Fitting a minibinder to a glyoxalase-like protein

How do you grip a surface where aromatic rings and aliphatic side chains lie among carboxylates? A binder has to cover the greasy parts while leaving each charged group either a partner or access to water. That is the problem posed by our target, a glyoxalase-like domain-containing protein from Actinomycetes.

The target sequence: MMVAWQLTIDANDPARLVKFWAPLLGYEVQPPPAGFDTWNDYYRSLGVPEHELDTDGDGSDRIFDPNGEGPTIWFQIVPEHKSGKNRLHLDLFPTGRDRSLPMEERVRLVDAKVAEVVAAGATVLRRNPADFPEGETLEGFYAVTLGDPEGNEFCVA

The starting minibinder, 90 residues long: GTADFSPAIQERIKELVQEGLAEADAELRAAGGRPSPDSKFTLQIVKRVYNFLEQQGEDPEAVTEHLRELVVVLKADIAELARRAAAEAQ

A model of the two together, with the target as the first chain:
Amino acid sequence: MMVAWQLTIDANDPARLVKFWAPLLGYEVQPPPAGFDTWNDYYRSLGVPEHELDTDGDGSDRIFDPNGEGPTIWFQIVPEHKSGKNRLHLDLFPTGRDRSLPMEERVRLVDAKVAEVVAAGATVLRRNPADFPEGETLEGFYAVTLGDPEGNEFCVA
Amino acid sequence: GTADFSPAIQERIKELVQEGLAEADAELRAAGGRPSPDSKFTLQIVKRVYNFLEQQGEDPEAVTEHLRELVVVLKADIAELARRAAAEAQ
Repeated sequence: MMVAWQLTIDANDPARLVKFWAPLLGYEVQPPPAGFDTWNDYYRSLGVPEHELDTDGDGSDRIFDPNGEGPTIWFQIVPEHKSGKNRLHLDLFPTGRDRSLPMEERVRLVDAKVAEVVAAGATVLRRNPADFPEGETLEGFYAVTLGDPEGNEFCVA
Repeated sequence: GTADFSPAIQERIKELVQEGLAEADAELRAAGGRPSPDSKFTLQIVKRVYNFLEQQGEDPEAVTEHLRELVVVLKADIAELARRAAAEAQ
């Protein structure tokens, strides 16, 4: 039996990261406790002052895999802004890790996903390989490294 | 993870939050600091309490039975969070 685990991601704006990551992973947003319409209503009931509450969303900070296979992700609010490289990052696989795909199809699938995540607020940081010298071909590997809306690095491959 | 706790457990959650906020205030005063006016320190404490209780499982009666141990662990976590907040205000 594998150890149960959760992924915690520090965030300055958890609701923004919930909005970005949930649809990209096919995850759902955890609803507030019964009896509350929003997470902000729940936090207010526990004594959180109004000026601390999330004005751009309902106060959500947790997403889960509705299939129960992937870990829950909690976006932990922190005051510190990100600096430095990620030591851990997520990888998204629009190719499904299918090694039989022609290279042109791999590039097409990856670039389509990249366009989707950029439209959702990501920033392209680099492409791997970065260059294709004249006369060379790709060898079945193509990945793009991006930052999420708070600069957390992740890859699309 | 569900947050559908009975009214009795919800009242205990409020009590734990108040104890945690009191501990955080004591640690901030001991450190000689105050949170920035724009800080979300109260929200941060409340979310820490909630996440801690979420990690204890879904059984509300198990939460009630272990409250004494939970208070000890929770106070230590909140004291550390308050120390970090005071250091950042410097």

Every structure and every effect on binding here comes from computation rather than experiment. Each step makes replacements in the best binder so far, the incumbent, and is judged against it.

Q: Does lysine 47 to asparagine, with glutamate 88 to tyrosine, bring a gain in affinity?

A: No, predicted affinity falls, and the starting design stays. Binder Lys47, in helix 2, lies against target Tyr43 and forms a salt bridge with target Asp61. The shorter, neutral asparagine offers only a hydrogen bond to Tyr43. In helix 3, Tyr88 removes a charge repulsion with target Glu80 and touches target Pro79. That looks helpful, so the lost bridge is the likelier cause.

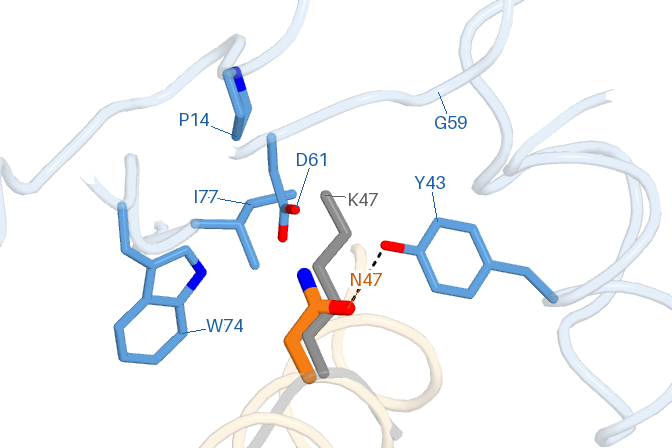
Lysine 47 to asparagine, with the old side chain gray, the new one orange, and target residues including Tyr43 and Asp61 blue. The close-ups each come from a single predicted structure, whose polar contacts are dashed; the description keeps to bonds found in a majority of the models.

Q: What verdict would you give lysine 47 to phenylalanine with asparagine 51 to tryptophan?

A: Neutral; predicted binding is flat, and neither is kept. Phe47 gives up the salt bridge but covers target Tyr43, Asp61 and Ile77. Trp51 stays against target Trp74 and trades a hydrogen bond to target Arg62 for packing. Added surface may offset the lost polar contacts.

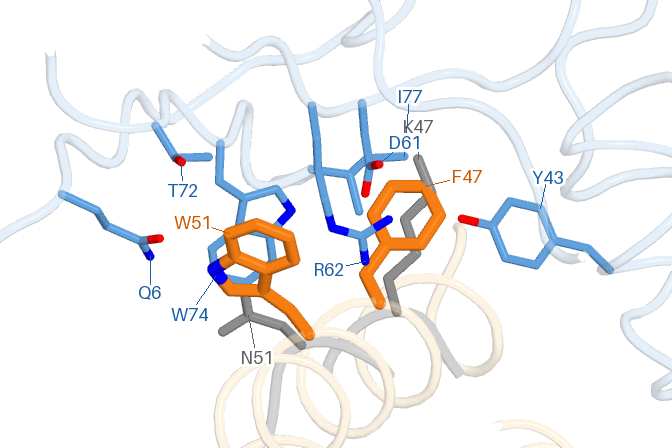
Lysine 47 to phenylalanine and asparagine 51 to tryptophan, with target Tyr43, Asp61, Arg62 and Trp74.

Q: Consider phenylalanine 41 to leucine and valine 46 to alanine. Worth it?

A: Not for binding; little change is expected, and the incumbent stands. Both sit in helix 2. Leu41 loses a backbone hydrogen bond to target Glu52. Valine reaches target Tyr43, Leu46 and Val48, whereas alanine reaches only Tyr43, so that extra coverage seems dispensable.

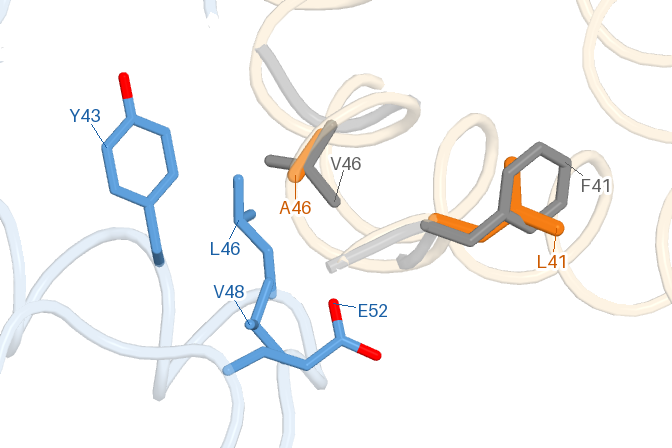
Valine 46 to alanine and phenylalanine 41 to leucine, with target Tyr43, Leu46, Val48 and Glu52.

Q: Does phenylalanine 41 to leucine, with tyrosine 50 to histidine, raise affinity?

A: Yes, predicted affinity improves, and both enter the incumbent. His50, in helix 2, preserves tyrosine's packing against target Trp39 and Tyr42 and adds a hydrogen bond to Tyr42. Leu41 again only grazes target Glu52. Since leucine also appears in the previous, neutral pair, histidine's compact polar ring is the more plausible contributor, though it is not tested alone.

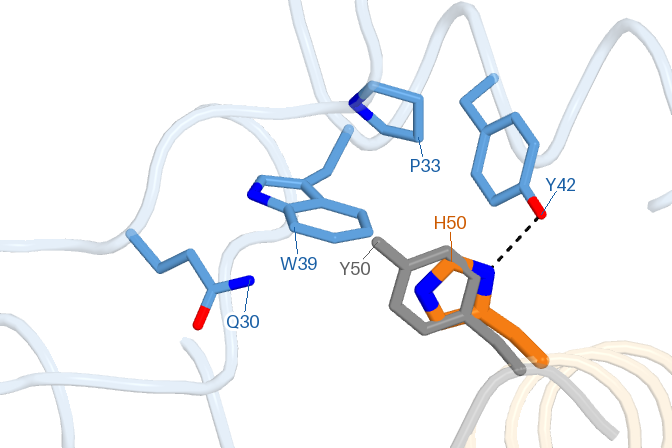
Tyrosine 50 to histidine, with target Pro33, Trp39 and Tyr42.

Q: How would you judge lysine 40 to serine with glutamine 44 to asparagine?

A: Strongly unfavourable; predicted binding drops steeply, and both are discarded. Lys40, in the loop before helix 2, rests on target Glu52 and Ile77 and pairs with target Asp54. Serine loses the bridge and nearly all that contact. Asn44, although shorter than glutamine, still meets Ile77. This pair alone cannot tell us which replacement is responsible.

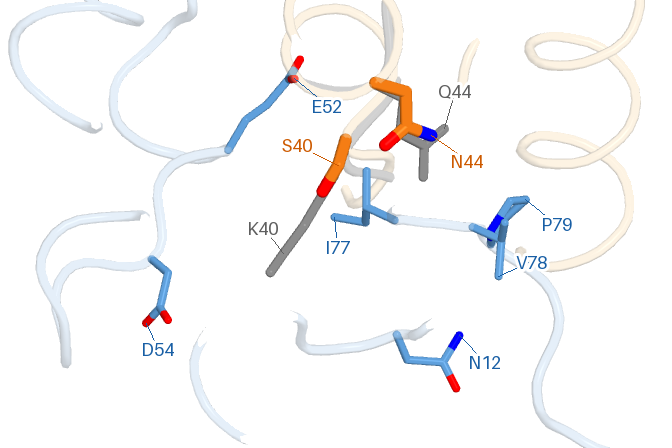
Lysine 40 to serine and glutamine 44 to asparagine, with target Glu52, Asp54 and Ile77.

Q: Are proline 37 to serine and alanine 85 to leucine worth making?

A: Not for binding; the prediction hardly moves, so we keep neither. Loop residue Ser37 makes a backbone hydrogen bond to target His51, which proline only brushes. Leu85, in helix 3, leans on target Pro79 as alanine already does, so its bulk finds no new partner.

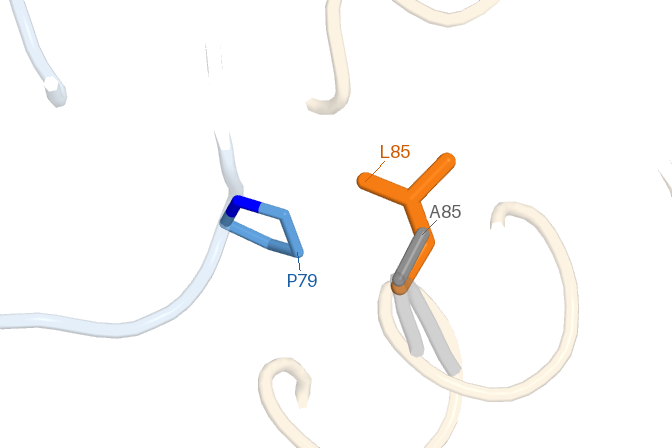
Alanine 85 to leucine, with target Pro79.

Q: Is arginine 84 to asparagine, with alanine 85 to isoleucine, a gain-of-affinity pair?

A: No, predicted affinity is about the same, and the incumbent remains. Asn84 still touches target Glu80 but loses arginine's salt bridge to it and its contact with target Pro79. Ile85, like alanine, sits against Pro79. Perhaps water competes well for this bridge, leaving it little net value.

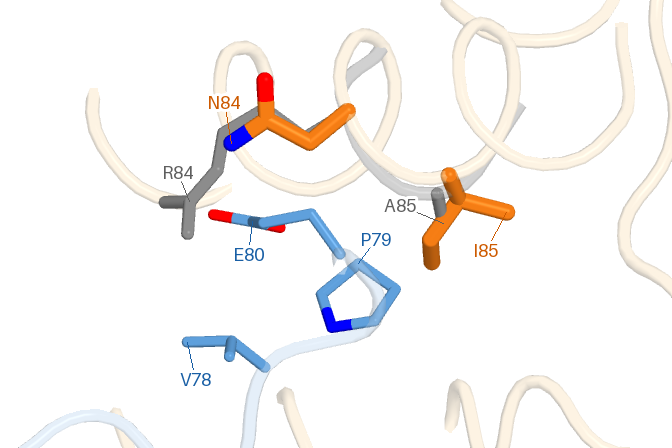
Arginine 84 to asparagine and alanine 85 to isoleucine, with target Val78, Pro79 and Glu80.

Q: What is your verdict on valine 46 to glutamate with glutamate 54 to tyrosine?

A: Neutral; modelled binding holds level, and neither goes forward. Glu46 keeps valine's contacts with target Tyr43, Leu46 and Val48, possibly through its methylene groups while its charge stays in water. Tyr54, further along helix 2, settles against target Arg62, which glutamate scarcely reaches.

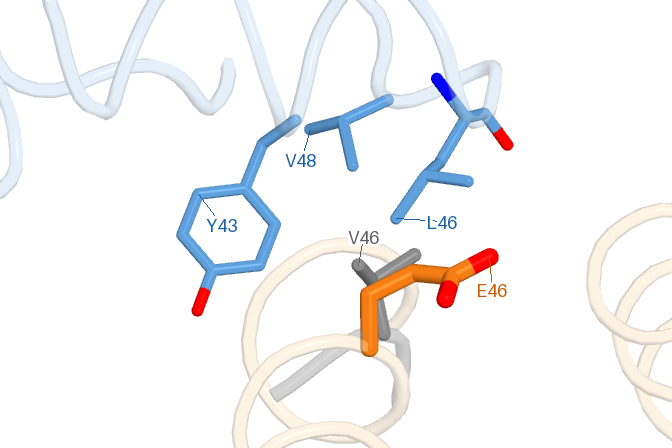
Valine 46 to glutamate, with target Tyr43, Leu46 and Val48.

Q: Suppose we change glutamate 61 to alanine and lysine 75 to methionine. Worth it?

A: Probably, yes. A gain in binding is predicted, and this becomes the incumbent. Neither original helix 3 residue holds a steady target contact, nor does Ala61, but Met75 lies on target Pro49, a nonpolar ring suited to an uncharged chain. The binder also shifts: its Thr64 now touches and hydrogen-bonds to target Tyr42, while some contacts elsewhere lapse. The benefit may come from either replacement or from the new seating.

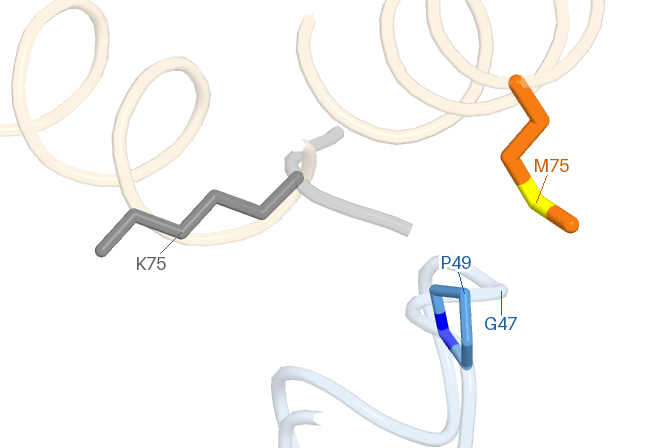
Lysine 75 to methionine, with target Gly47 and Pro49 and the old binder laid onto the new pose.

Q: Do valine 46 to tryptophan and arginine 68 to methionine increase affinity?

A: No, they greatly reduce predicted affinity and are dropped. Valine now contacts only target Tyr43, and tryptophan adds packing and a backbone hydrogen bond at target Leu46. But Met68, in helix 3, loses arginine's hold on Leu46, and binder Thr64 parts from target Tyr42. The large indole may crowd helix 3 away, or arginine may be needed to seat it.

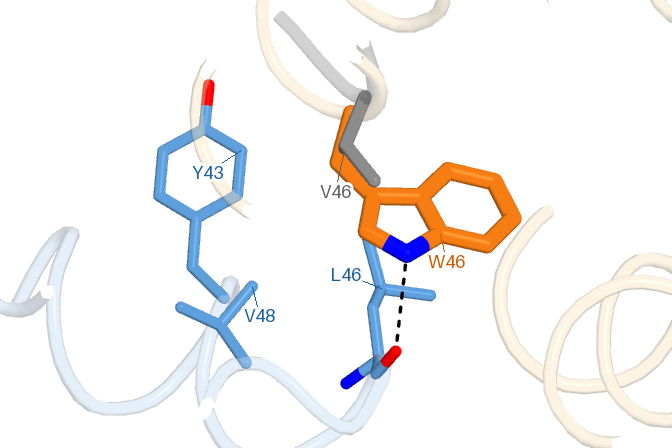
Valine 46 to tryptophan, with target Tyr43, Leu46 and Val48.

Q: How would you rate lysine 40 to arginine with glutamine 44 to glutamate?

A: Neutral; computed binding is flat, leaving the incumbent in place. Arg40 retains contact with target Glu52 and Ile77 but lacks the bridge to target Asp54. Glu44, as long as glutamine, still rests on Ile77. That bridge may therefore be optional.

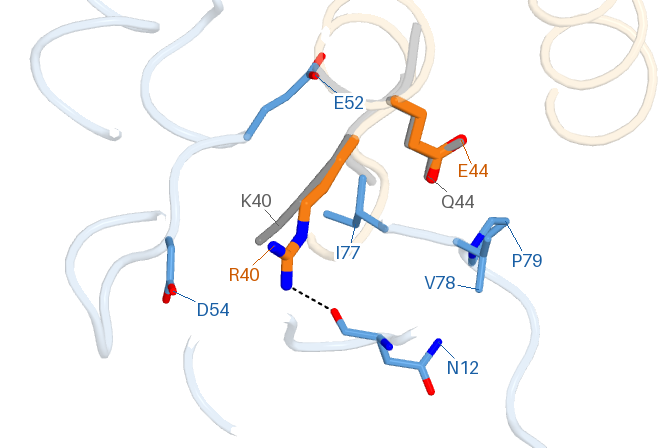
Lysine 40 to arginine and glutamine 44 to glutamate, with target Glu52, Asp54 and Ile77.

Q: Would lysine 40 to histidine and lysine 47 to tyrosine be worthwhile?

A: Probably not; binding is predicted to fall, so both lysines stay. The salt bridges to target Asp54 and Asp61 disappear, as does binder Asn51's hydrogen bond to target Arg62. Tyr47 adds contact with target Ile77 and a hydrogen bond to the backbone of target Gly59, apparently too little compensation on this acidic surface.

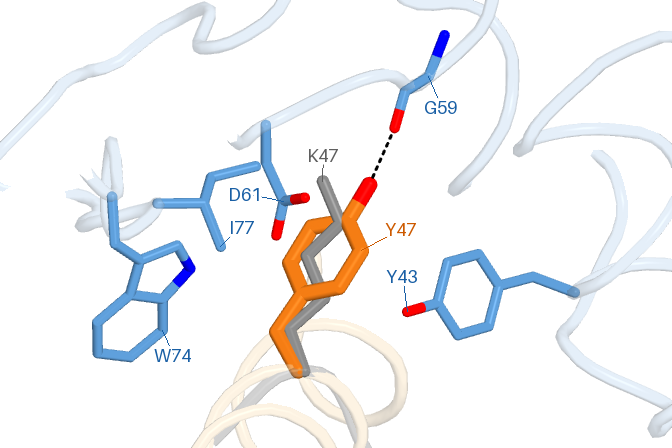
Lysine 47 to tyrosine, with target Tyr43, Gly59, Asp61 and Ile77.

Q: Does lysine 40 to arginine, with glutamine 44 to aspartate, improve affinity?

A: No, predicted affinity declines, and the pair is set aside. Arg40 keeps its packing and swaps the target Asp54 bridge for a hydrogen bond to the backbone of target Glu52. Asp44 hardly reaches target Ile77, and binder Arg48 loses its hydrogen bond to target Gln76. Glutamate is tolerated beside the same arginine, which points to aspartate's shorter reach.

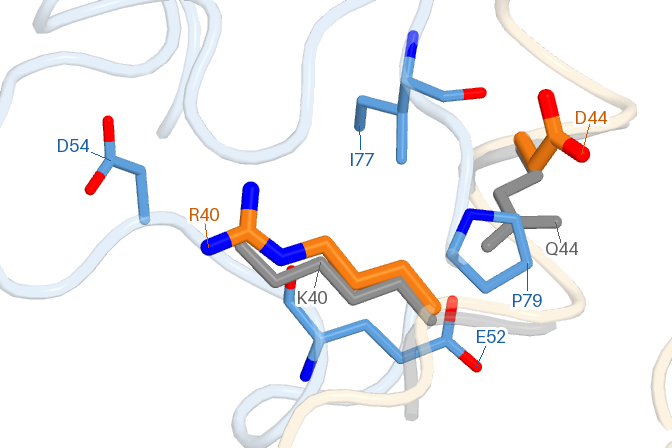
Lysine 40 to arginine and glutamine 44 to aspartate, with target Glu52, Asp54 and Ile77.

Q: What verdict fits lysine 40 to serine with threonine 42 to valine?

A: Neutral; predicted binding is steady, and the incumbent continues. Ser40 touches target Glu52 but loses target Asp54 and Ile77. Val42, early in helix 2, replaces threonine's side-chain hydrogen bond to Glu52 with packing, and keeps the backbone bond. Because serine is tolerated here, suspicion for its earlier steep loss moves toward Asn44, or that particular combination.

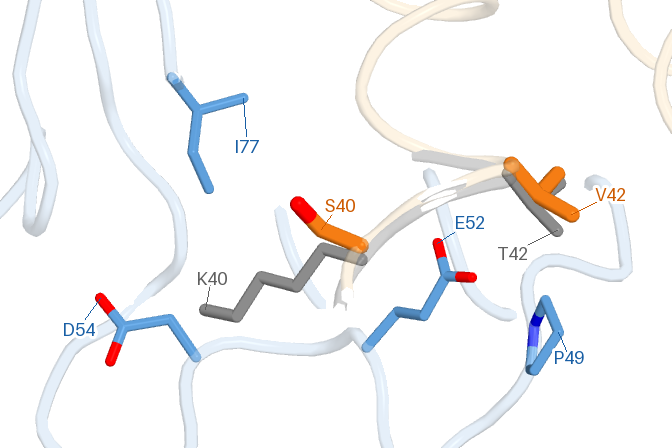
Threonine 42 to valine and lysine 40 to serine, with target Pro49, Glu52, Asp54 and Ile77.

Q: Take serine 39 to histidine and threonine 64 to alanine. Worth it?

A: Not for binding; no real change is expected, and neither is adopted. Binder loop position 39 only skims the target either way. Ala64 gives up threonine's packing and hydrogen bond at target Tyr42, but binder His50 now bonds to that tyrosine, which may compensate.

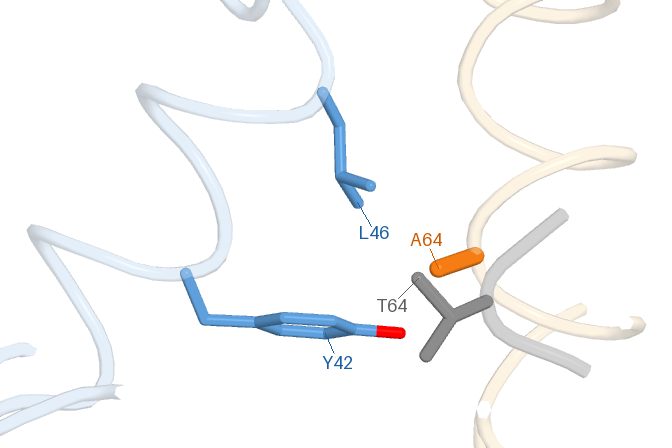
Threonine 64 to alanine, with target Tyr42 and Leu46.

Q: Is there affinity to gain from lysine 40 to arginine with threonine 42 to valine?

A: No, modelled affinity is essentially unchanged, and so the incumbent stays. Arg40 keeps the target Asp54 bridge this time and bonds to the backbone of target Glu52. Val42 again holds target Pro49 and the backbone bond to Glu52, suggesting that threonine's hydroxyl is replaceable.

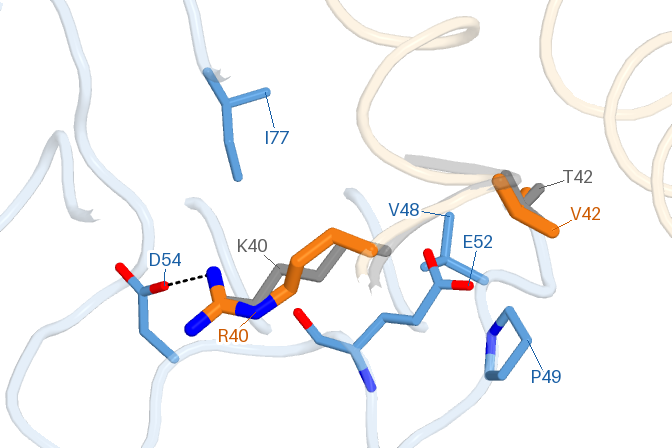
Lysine 40 to arginine and threonine 42 to valine, with target Pro49, Glu52 and Asp54.

Q: How would you judge lysine 47 to threonine with methionine 75 to isoleucine?

A: Strongly unfavourable; predicted binding falls sharply, and both are rejected. In the incumbent, Lys47 engages target Tyr43 and Asp61, and Met75 covers target Pro49. The variant cannot be placed reliably, so it offers no contacts to explain the loss. Shorter, branched side chains may fail to span those gaps.

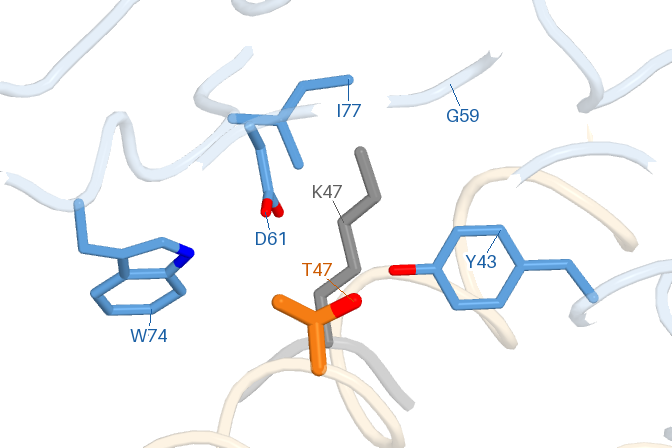
Lysine 47 to threonine, with target Tyr43, Asp61 and Ile77 and the variant laid onto the earlier design's pose.

The best design overall carries phenylalanine 41 to leucine, tyrosine 50 to histidine, glutamate 61 to alanine and lysine 75 to methionine. It is predicted to bind far better than the start, and its interface is modelled with confidence.

Its sequence: GTADFSPAIQERIKELVQEGLAEADAELRAAGGRPSPDSKLTLQIVKRVHNFLEQQGEDPAAVTEHLRELVVVLMADIAELARRAAAEAQ

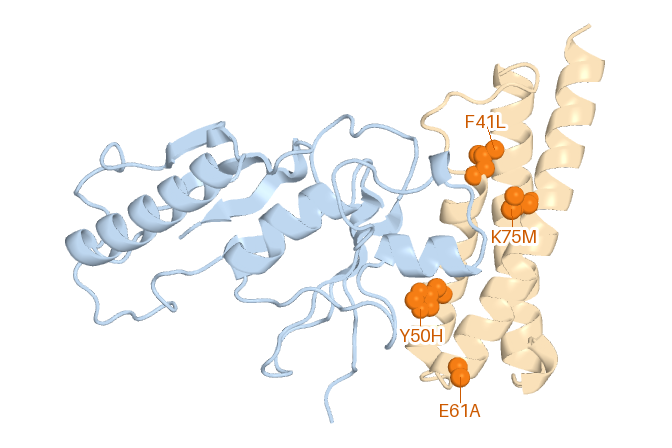
The whole final complex, with the target pale blue, the binder pale orange and side chains that differ from the start as orange spheres.

So what does this target want? The predictions favour an interface carried by binder helix 2. Its Thr42 and Leu43 make backbone hydrogen bonds with target Glu52, while Arg48 and Asn51 bond to target Gln76 and Arg62. Binder position 44 does best with the length of glutamine or glutamate against target Ile77. Position 47 suits lysine, whose chain lies on target Tyr43 and whose charge meets target Asp61; only phenylalanine, accompanied by Trp51, matches it.

They also favour histidine at binder position 50, beside target Trp39, and methionine at 75, on target Pro49, although each arrives with a partner replacement. Helix 3 completes the grip by covering target Leu46 with Leu67, Arg68 and Val71. Binder positions 40, 42, 64 and 85 appear more forgiving. The predictions advise against shortening position 44, putting a short polar residue at 47, removing the positive charges at 40 and 47 together, or combining a bulky ring at 46 with the loss of Arg68.